Target, a cyclic nucleotide-binding domain-containing protein from Chromatiales (possibly a single domain of it): MKQMDRAAIVSSSVLGTELDEKEASILAECMGLVRLTNGELLVSEDEQRRTLFLLAEGRLCVCKTVGGVEESLYRMRPGECAGTRAFVDGSSRKAALRSEDNSSVLTLEPDDFEALVDTHPRLVYKVMRAIFRITHTNLMRVNLERTELANYMHKTGGRY

Starting binder, a nanobody (VHH): DVQLVESGGGLVQAGGSLRLSCAASGFTLSIFEVYWGRQAPGKGREWVSGIEAIRGRTAYASSVKGRFTISRDNAKNTLYLQMNNLKPEDTALYYCARRDKTGKDEYDYWGQGTQVTVSS

This is the structural model for those sequences.
């Protein structure tokens, strides 16, 4: 019964910060939808797909296996985006994405996005700027978490 | 016609084992992403374990990792779930599912399910 307004989701997301309504609609038409149940794995740590993910509803855990145990690094909220590096340059994924609730995720494949270059170059430019900002934010978040872990380990493991 | 028929459920004591089967007909199992899910009474559906299309990489929910093993037999077109060291919280209706793509969207076909009840 409930119908998802994908254009509205794009407009209110980190991808849509510079997009007008028409541009958000065009981008949304290129995107797919995946629905996940609680506990479902969307992306494995060594995944080769270059899909870009936009969380529309629910929650995704950014998770990594350490010593055989899956650890949560970050919990994404609706409107946040993951997988920007793999999408842009094909880098391997360093973390998994697992649903913690029933979740809905919009997906964008590189080839579908690249097809817009000739028809909507301004849209592509704006989205690439958004992807840069998202990547920077995500990288800074990871760096802060690694710094906090390193500081904790110095306090607990150091005899110095 | 696409059909998924689960079997192998039943009543088992905590610590015991069961092997669930999902016989697939109307399609070739190995070319689709397939998975086991479960639904406990009064709760939402929970994904348990899946196998990727073609390459066959497996994945598990954290709550079952190390205890459950998903596999498939392509010759029999059958998906399996070996469940070891069962706990009362594993009590649920277990179903297998096929994930399809229509355009860019994904959705699932589910079987009817088979009941697993784990007594303490």

The site centers on the target's Gly32 to Leu36 strand and the following loop, which carries the acidic residues Glu40, Asp46 and Glu47. Target Arg6, Cys30, Met31, Arg98 and Asp112 also belong to it. The starting nanobody lays CDR3 against the strand, while framework residue Trp47 and CDR2 meet the loop. Numbering is sequential along each chain and does not follow an antibody scheme.

All structures and binding effects described here are computed predictions, not experimental measurements. Each mutant is built from and compared with the parent sequence, meaning the best design up to that point.

Mutating Ile54 to Gly in CDR2 has a strongly negative predicted effect. Ile54 has no lasting contact with the target, yet the mutant cannot be placed on the target with confidence, so no lost contact explains the result. Glycine may make CDR2 too flexible or remove packing within the nanobody. Ile54 stays.

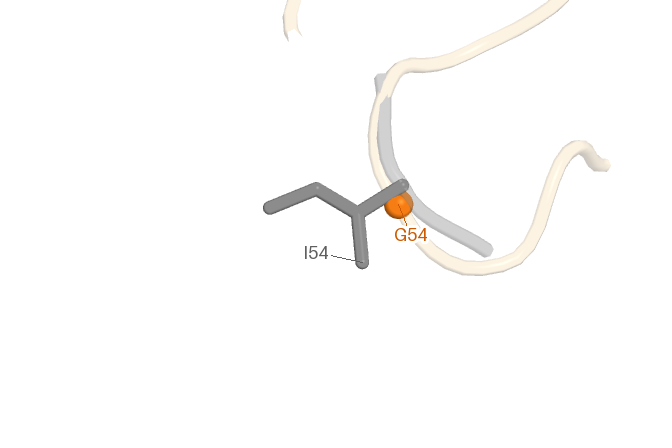
Ile54 to Gly, overlaid on the parent's pose, with the old side chain in gray and the new residue in orange; target residues, blue in these close-ups, are too distant to appear. The close-ups each come from a single predicted structure, whose polar contacts are dashed; a bond that most other predictions lack is treated as absent in the text.

With Asp108 changed to Leu in CDR3, the design ranks higher. The aspartate has no steady partner, whereas the leucine brushes target Arg35 and Thr37. Elsewhere, binder Tyr35 now rests against target Glu40, and binder Trp47 against target Thr37. Replacing an unpaired charge with a nonpolar group may let this face settle more closely on the target. This mutant becomes the parent sequence.

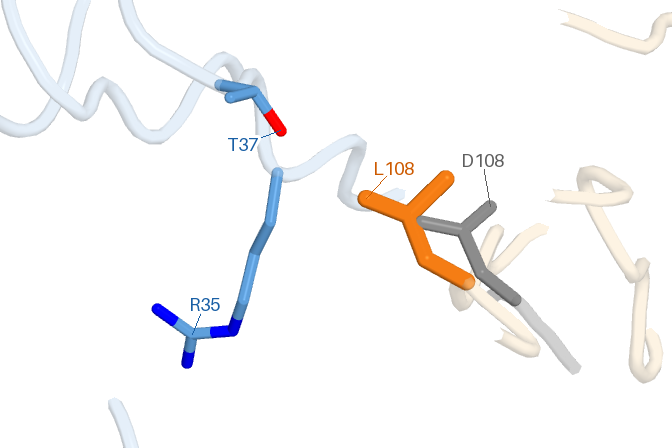
Asp108 to Leu, with target Arg35 and Thr37.

Lys101 to Tyr, also in CDR3, is predicted to destabilize the complex severely. The lysine makes no persistent target contact, but the mutant has no reliable binding pose. The contacts offer no explanation, although a bulky ring could disturb the shape of CDR3. The mutation is dropped.

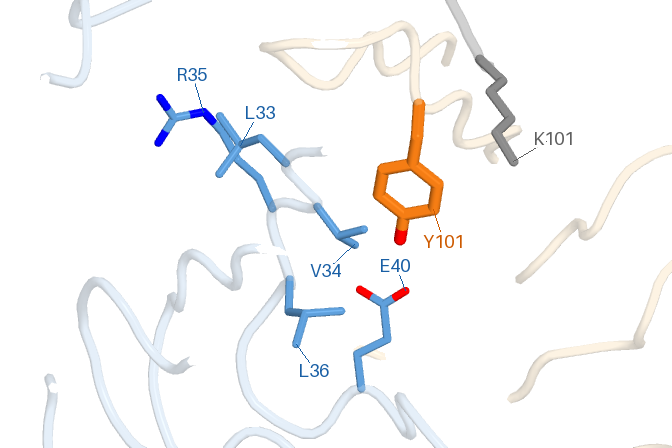
Lys101 to Tyr, overlaid on the parent's pose, with target Leu33 to Leu36 and Glu40.

When Asp105 in CDR3 is mutated to Ile, the modelled interaction gets much weaker. Asp105 forms a salt bridge with target Arg6 and a hydrogen bond to the backbone of target Leu33. The branched hydrocarbon side chain of isoleucine can supply neither, which probably explains why no convincing complex emerges. The parent sequence keeps Asp105.

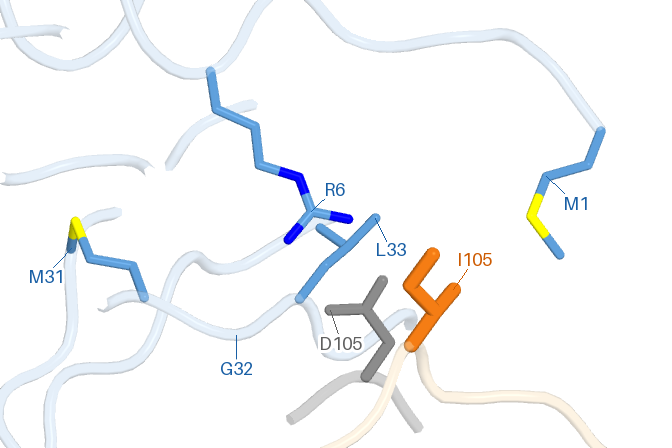
Asp105 to Ile, overlaid on the parent's pose, with target Arg6 and Met31 to Leu33.

Changing Arg57 to His in CDR2 leaves the ranking about the same. The arginine only grazes target Ser44 and Asp46, and the shorter histidine holds no steady contact. Binder Tyr35 also stops packing against target Glu40. These contacts appear to matter little, and the parent sequence is unchanged.

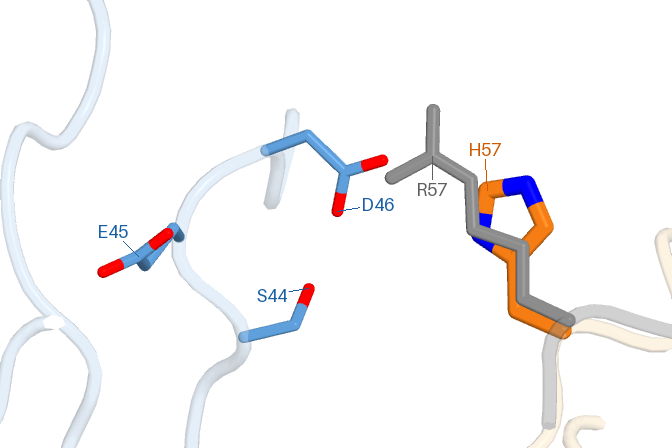
Arg57 to His, with target Ser44, Glu45 and Asp46.

For Arg57 to Lys in CDR2 together with Glu106 to Gln in CDR3, the predicted effect is positive. Lys57 forms a salt bridge with target Asp46, where arginine makes only glancing contact. Gln106, like the glutamate, lies against target Val34 and shares a main-chain hydrogen bond with target Leu33. The gain could come from the salt bridge or from shedding a negative charge near a largely acidic site, and this mutant alone cannot separate them. Both mutations enter the parent sequence.

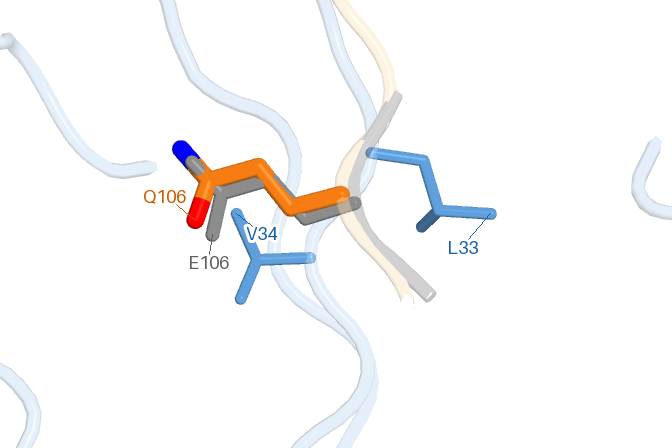
Glu106 to Gln, with target Leu33 and Val34.

Glu33 to Asp in CDR1 is predicted to stabilize the complex. Binder Glu33 sits close to the like charge of target Glu40, while Asp33 has no steady target contact. The shorter side chain plausibly eases the repulsion while keeping a compact, acidic residue at this position. Asp33 is carried forward.

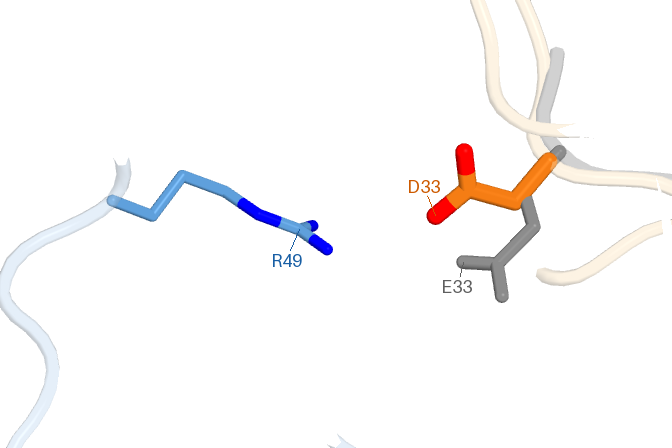
Glu33 to Asp, with target Arg49.

The Asp105 to Gln mutant ranks far lower than the new parent sequence. The aspartate's links to target Arg6 and the Leu33 backbone give way to a complex with no dependable pose. Glutamine can form hydrogen bonds, but it is neutral and longer, so polarity alone seems insufficient here. It is not kept.

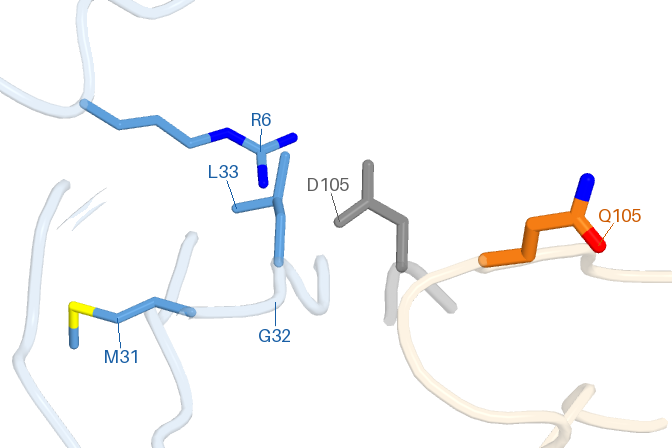
Asp105 to Gln, overlaid on the parent's pose, with target Arg6 and Met31 to Leu33.

For Asp105 to Tyr, the predicted effect is strongly negative. The nanobody's position again becomes uncertain. Tyrosine cannot replace the salt bridge to target Arg6, and its ring is probably too large for the spot where aspartate meets the backbone of target Leu33. Asp105 remains.

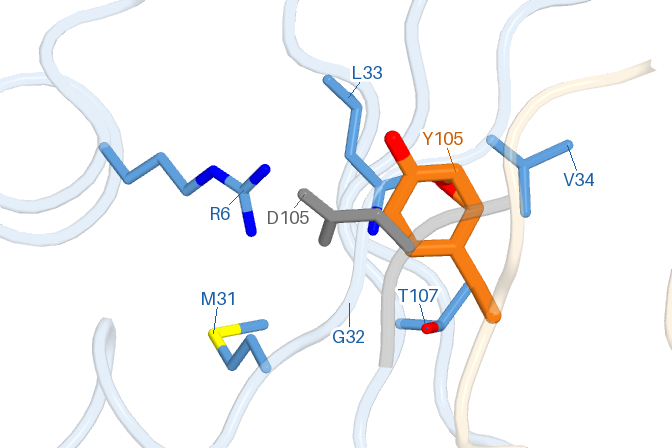
Asp105 to Tyr, with target Arg6, Met31 to Val34 and Thr107.

Mutating Glu52 to Arg in CDR2 makes the modelled interaction much weaker. Glu52 lies near target Glu47, so a charge reversal might be expected to turn repulsion into attraction. Instead the nanobody shifts, and Arg52 ends up in marginal contact with target Asp111. The long cationic side chain may not fit the original arrangement, and the mutation is discarded.

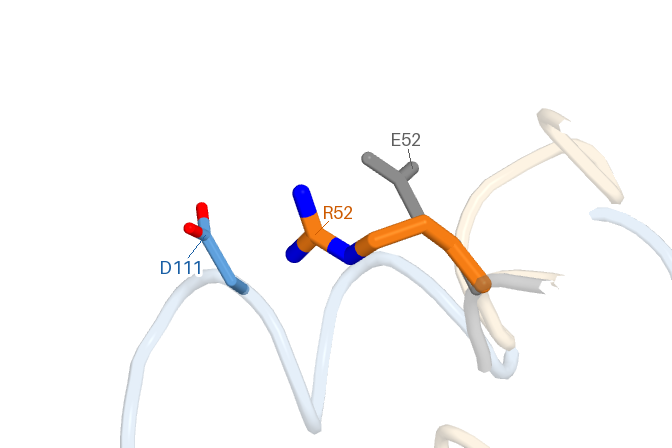
Glu52 to Arg, with the parent overlaid on the mutant's pose and target Asp111 shown.

Together, Lys57 to His and Gln106 to Lys are predicted to destabilize the complex greatly. Lys57 hydrogen-bonds to target Ser44 in the current parent sequence, and histidine loses that bond. Lys106 preserves the contacts with target Leu33 and Val34. Elsewhere in CDR3, Lys101 comes up against the like charge of target Arg49, and Lys104 leaves target Met31. Since His57 makes little difference in an earlier background, the positive charge at 106 is the likelier cause, though it is not tested alone. Neither mutation is kept.

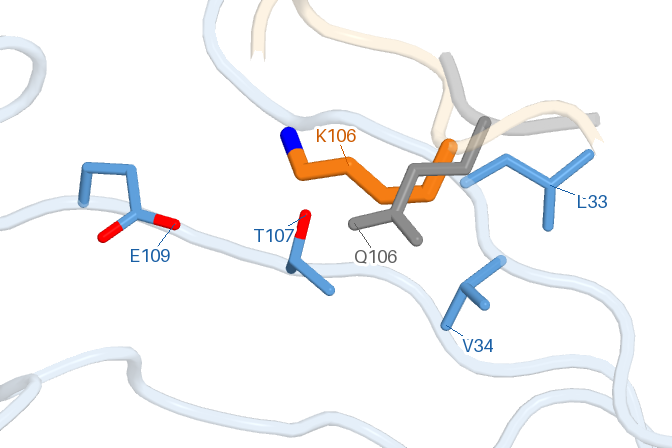
Gln106 to Lys, with target Leu33, Val34, Thr107 and Glu109.

With Asp105 mutated to Ser, the design ranks lower. Serine keeps the hydrogen bond to the backbone of target Leu33 and packs against that residue, but the salt bridge to target Arg6 is gone, and binder Lys101 approaches target Arg49. The penalty is milder than with Ile, Gln or Tyr, suggesting that a small polar side chain does part of the job and the negative charge adds the rest. The parent sequence stands.

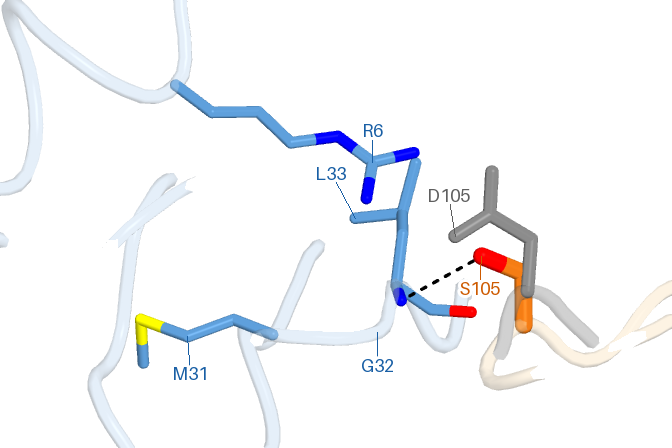
Asp105 to Ser, with target Arg6 and Met31 to Leu33.

Arg99 to Gln in CDR3 has a large negative predicted effect. Arg99 ties the target's strand and loop to the nanobody through a hydrogen bond to the backbone of target Arg35 and a salt bridge with target Glu40. The mutant finds no well-defined pose, probably because glutamine lacks both the reach and the charge. Arg99 is retained.

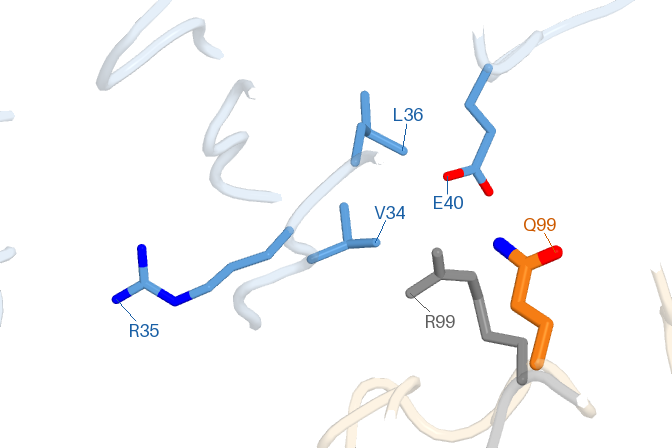
Arg99 to Gln, overlaid on the parent's pose, with target Val34 to Leu36 and Glu40.

Reverting Lys57 to Arg leaves the modelled interaction essentially unchanged. Either side chain donates a hydrogen bond to target Ser44. Their equivalence points to Gln106 as the main source of the earlier joint gain, although the background now includes Asp33. Lys57 stays in the parent sequence.

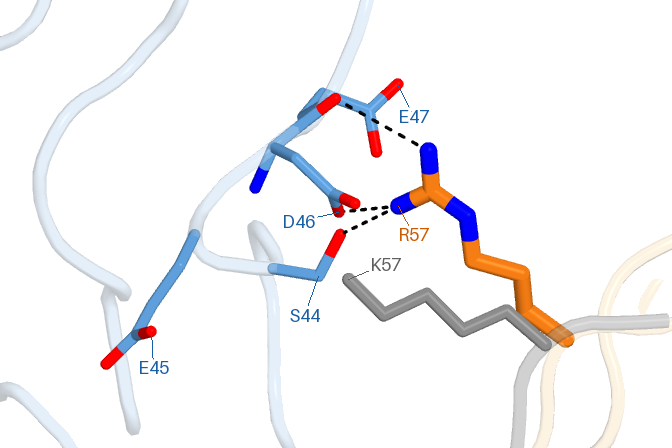
Lys57 to Arg, with target Ser44 to Glu47.

The mutant combining Tyr35 to Lys in CDR1 with Lys104 to Gly in CDR3 ranks far lower. In the parent sequence, Tyr35 hydrogen-bonds to target Thr37, and Lys104 lies across target Cys30, Met31 and Asp112. The mutant yields no trustworthy placement. A new charge at 35, or lost packing and added flexibility at 104, could each be responsible. Both mutations are dropped.

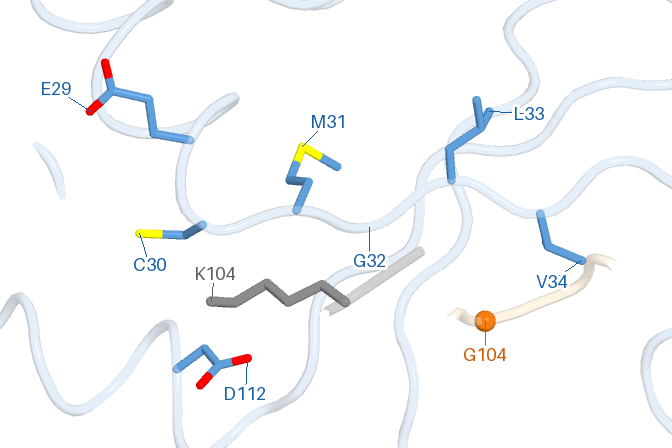
Lys104 to Gly, overlaid on the parent's pose, with target Glu29 to Val34 and Asp112.

When Arg55 to Leu in CDR2 is paired with Lys104 to Ser, the modelled interaction gets weaker. Leu55 loses the arginine's light contacts with target Ser44, Asp46 and Gln48. Ser104 only skims target Met31, Gly32, Leu33 and Thr107, in place of the lysine's fuller packing. Reduced packing and the loss of positive charge beside acidic target residues are both plausible causes, so neither mutation can be singled out. Neither is carried forward.

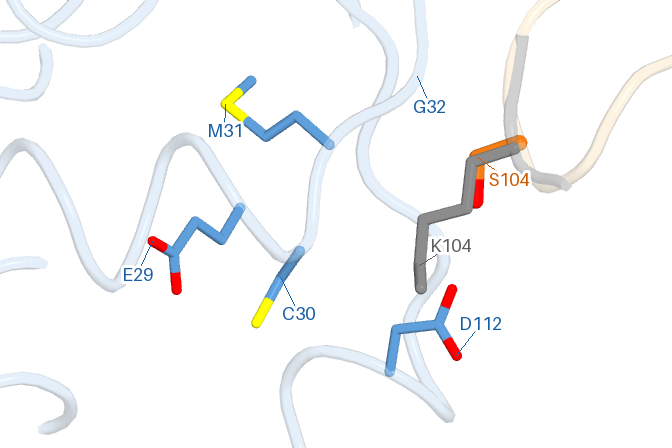
Lys104 to Ser, with target Glu29 to Gly32 and Asp112.

Asp33 to Phe is predicted to destabilize the complex strongly. Neither residue has a steady target contact. The mutant even gains packing between binder Trp47 and target Arg98 and a salt bridge between binder Lys104 and target Asp112, so the contacts do not explain the drop. The ring may crowd the nanobody's own loops, and avoiding repulsion from target Glu40 is evidently not enough. Asp33 stays.

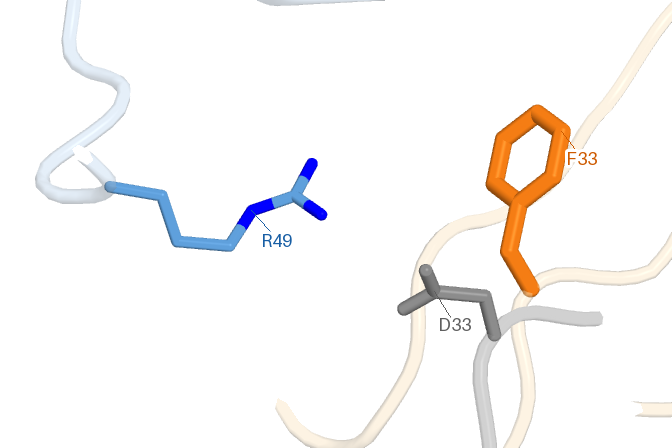
Asp33 to Phe, with target Arg49.

For Lys104 to Leu, the predicted effect is roughly neutral. Leucine still rests on target Cys30 and Met31, although contact with target Asp112 is lost. This suggests that lysine contributes mainly through its hydrocarbon stem, which leucine can replace. The parent sequence keeps Lys104.

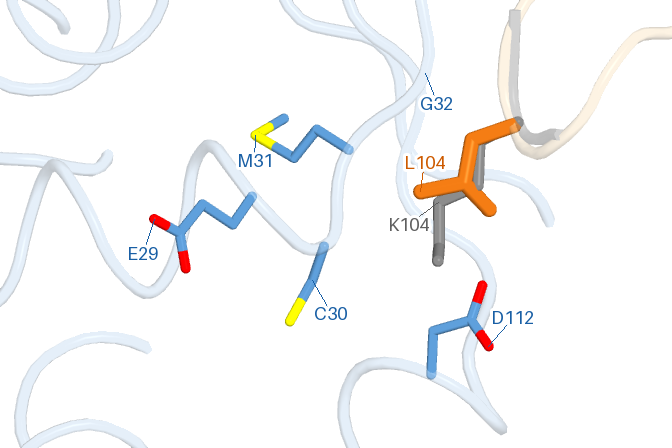
Lys104 to Leu, with target Glu29 to Gly32 and Asp112.

The best design overall carries Glu33 to Asp, Arg57 to Lys, Glu106 to Gln and Asp108 to Leu. It ranks far higher than the starting nanobody, and its interface is predicted with confidence.

Final sequence: DVQLVESGGGLVQAGGSLRLSCAASGFTLSIFDVYWGRQAPGKGREWVSGIEAIRGKTAYASSVKGRFTISRDNAKNTLYLQMNNLKPEDTALYYCARRDKTGKDQYLYWGQGTQVTVSS

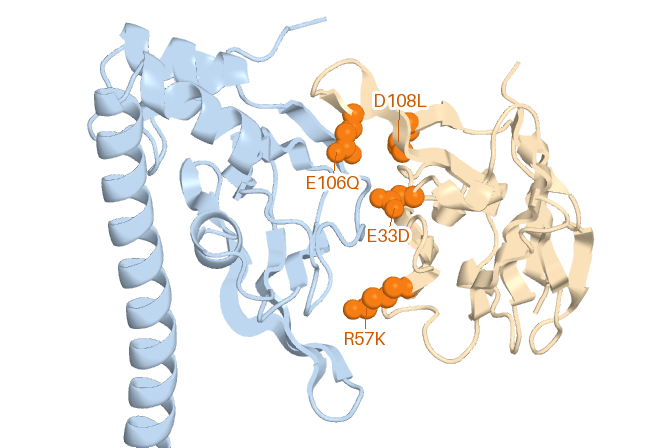
The whole final complex, with the target in pale blue, the binder in pale orange and the side chains that differ from the start as orange spheres.

Against this target, the predictions favor a CDR3 that follows the strand at target Leu33 to Arg35, anchored by complementary charges. Binder Asp105 pairs with target Arg6 and binder Arg99 with target Glu40, and each also bonds to the target backbone. Every replacement tried at these positions ranks lower. Binder position 104 accepts Lys or Leu, both long enough to cover target Cys30 and Met31, while position 106 bonds through its main chain and appears best served by neutral Gln. On the binder's other contact surface, Tyr35 bonds to target Thr37, Trp47 lies along target Thr37 to Leu41, and Tyr60 has a backbone hydrogen bond with target Arg98, though none of these is mutated alone.

Around that core, the predictions favor a short acidic residue at binder position 33 and Leu over Asp at 108, and they tolerate Lys, Arg or His at 57. They disfavor aromatic rings at 33, 101 and 105, Gly at 54, Arg at 52 and probably Lys at 106. Positions 33, 54 and 101 call for care even though they have no steady contact with the target in the final design.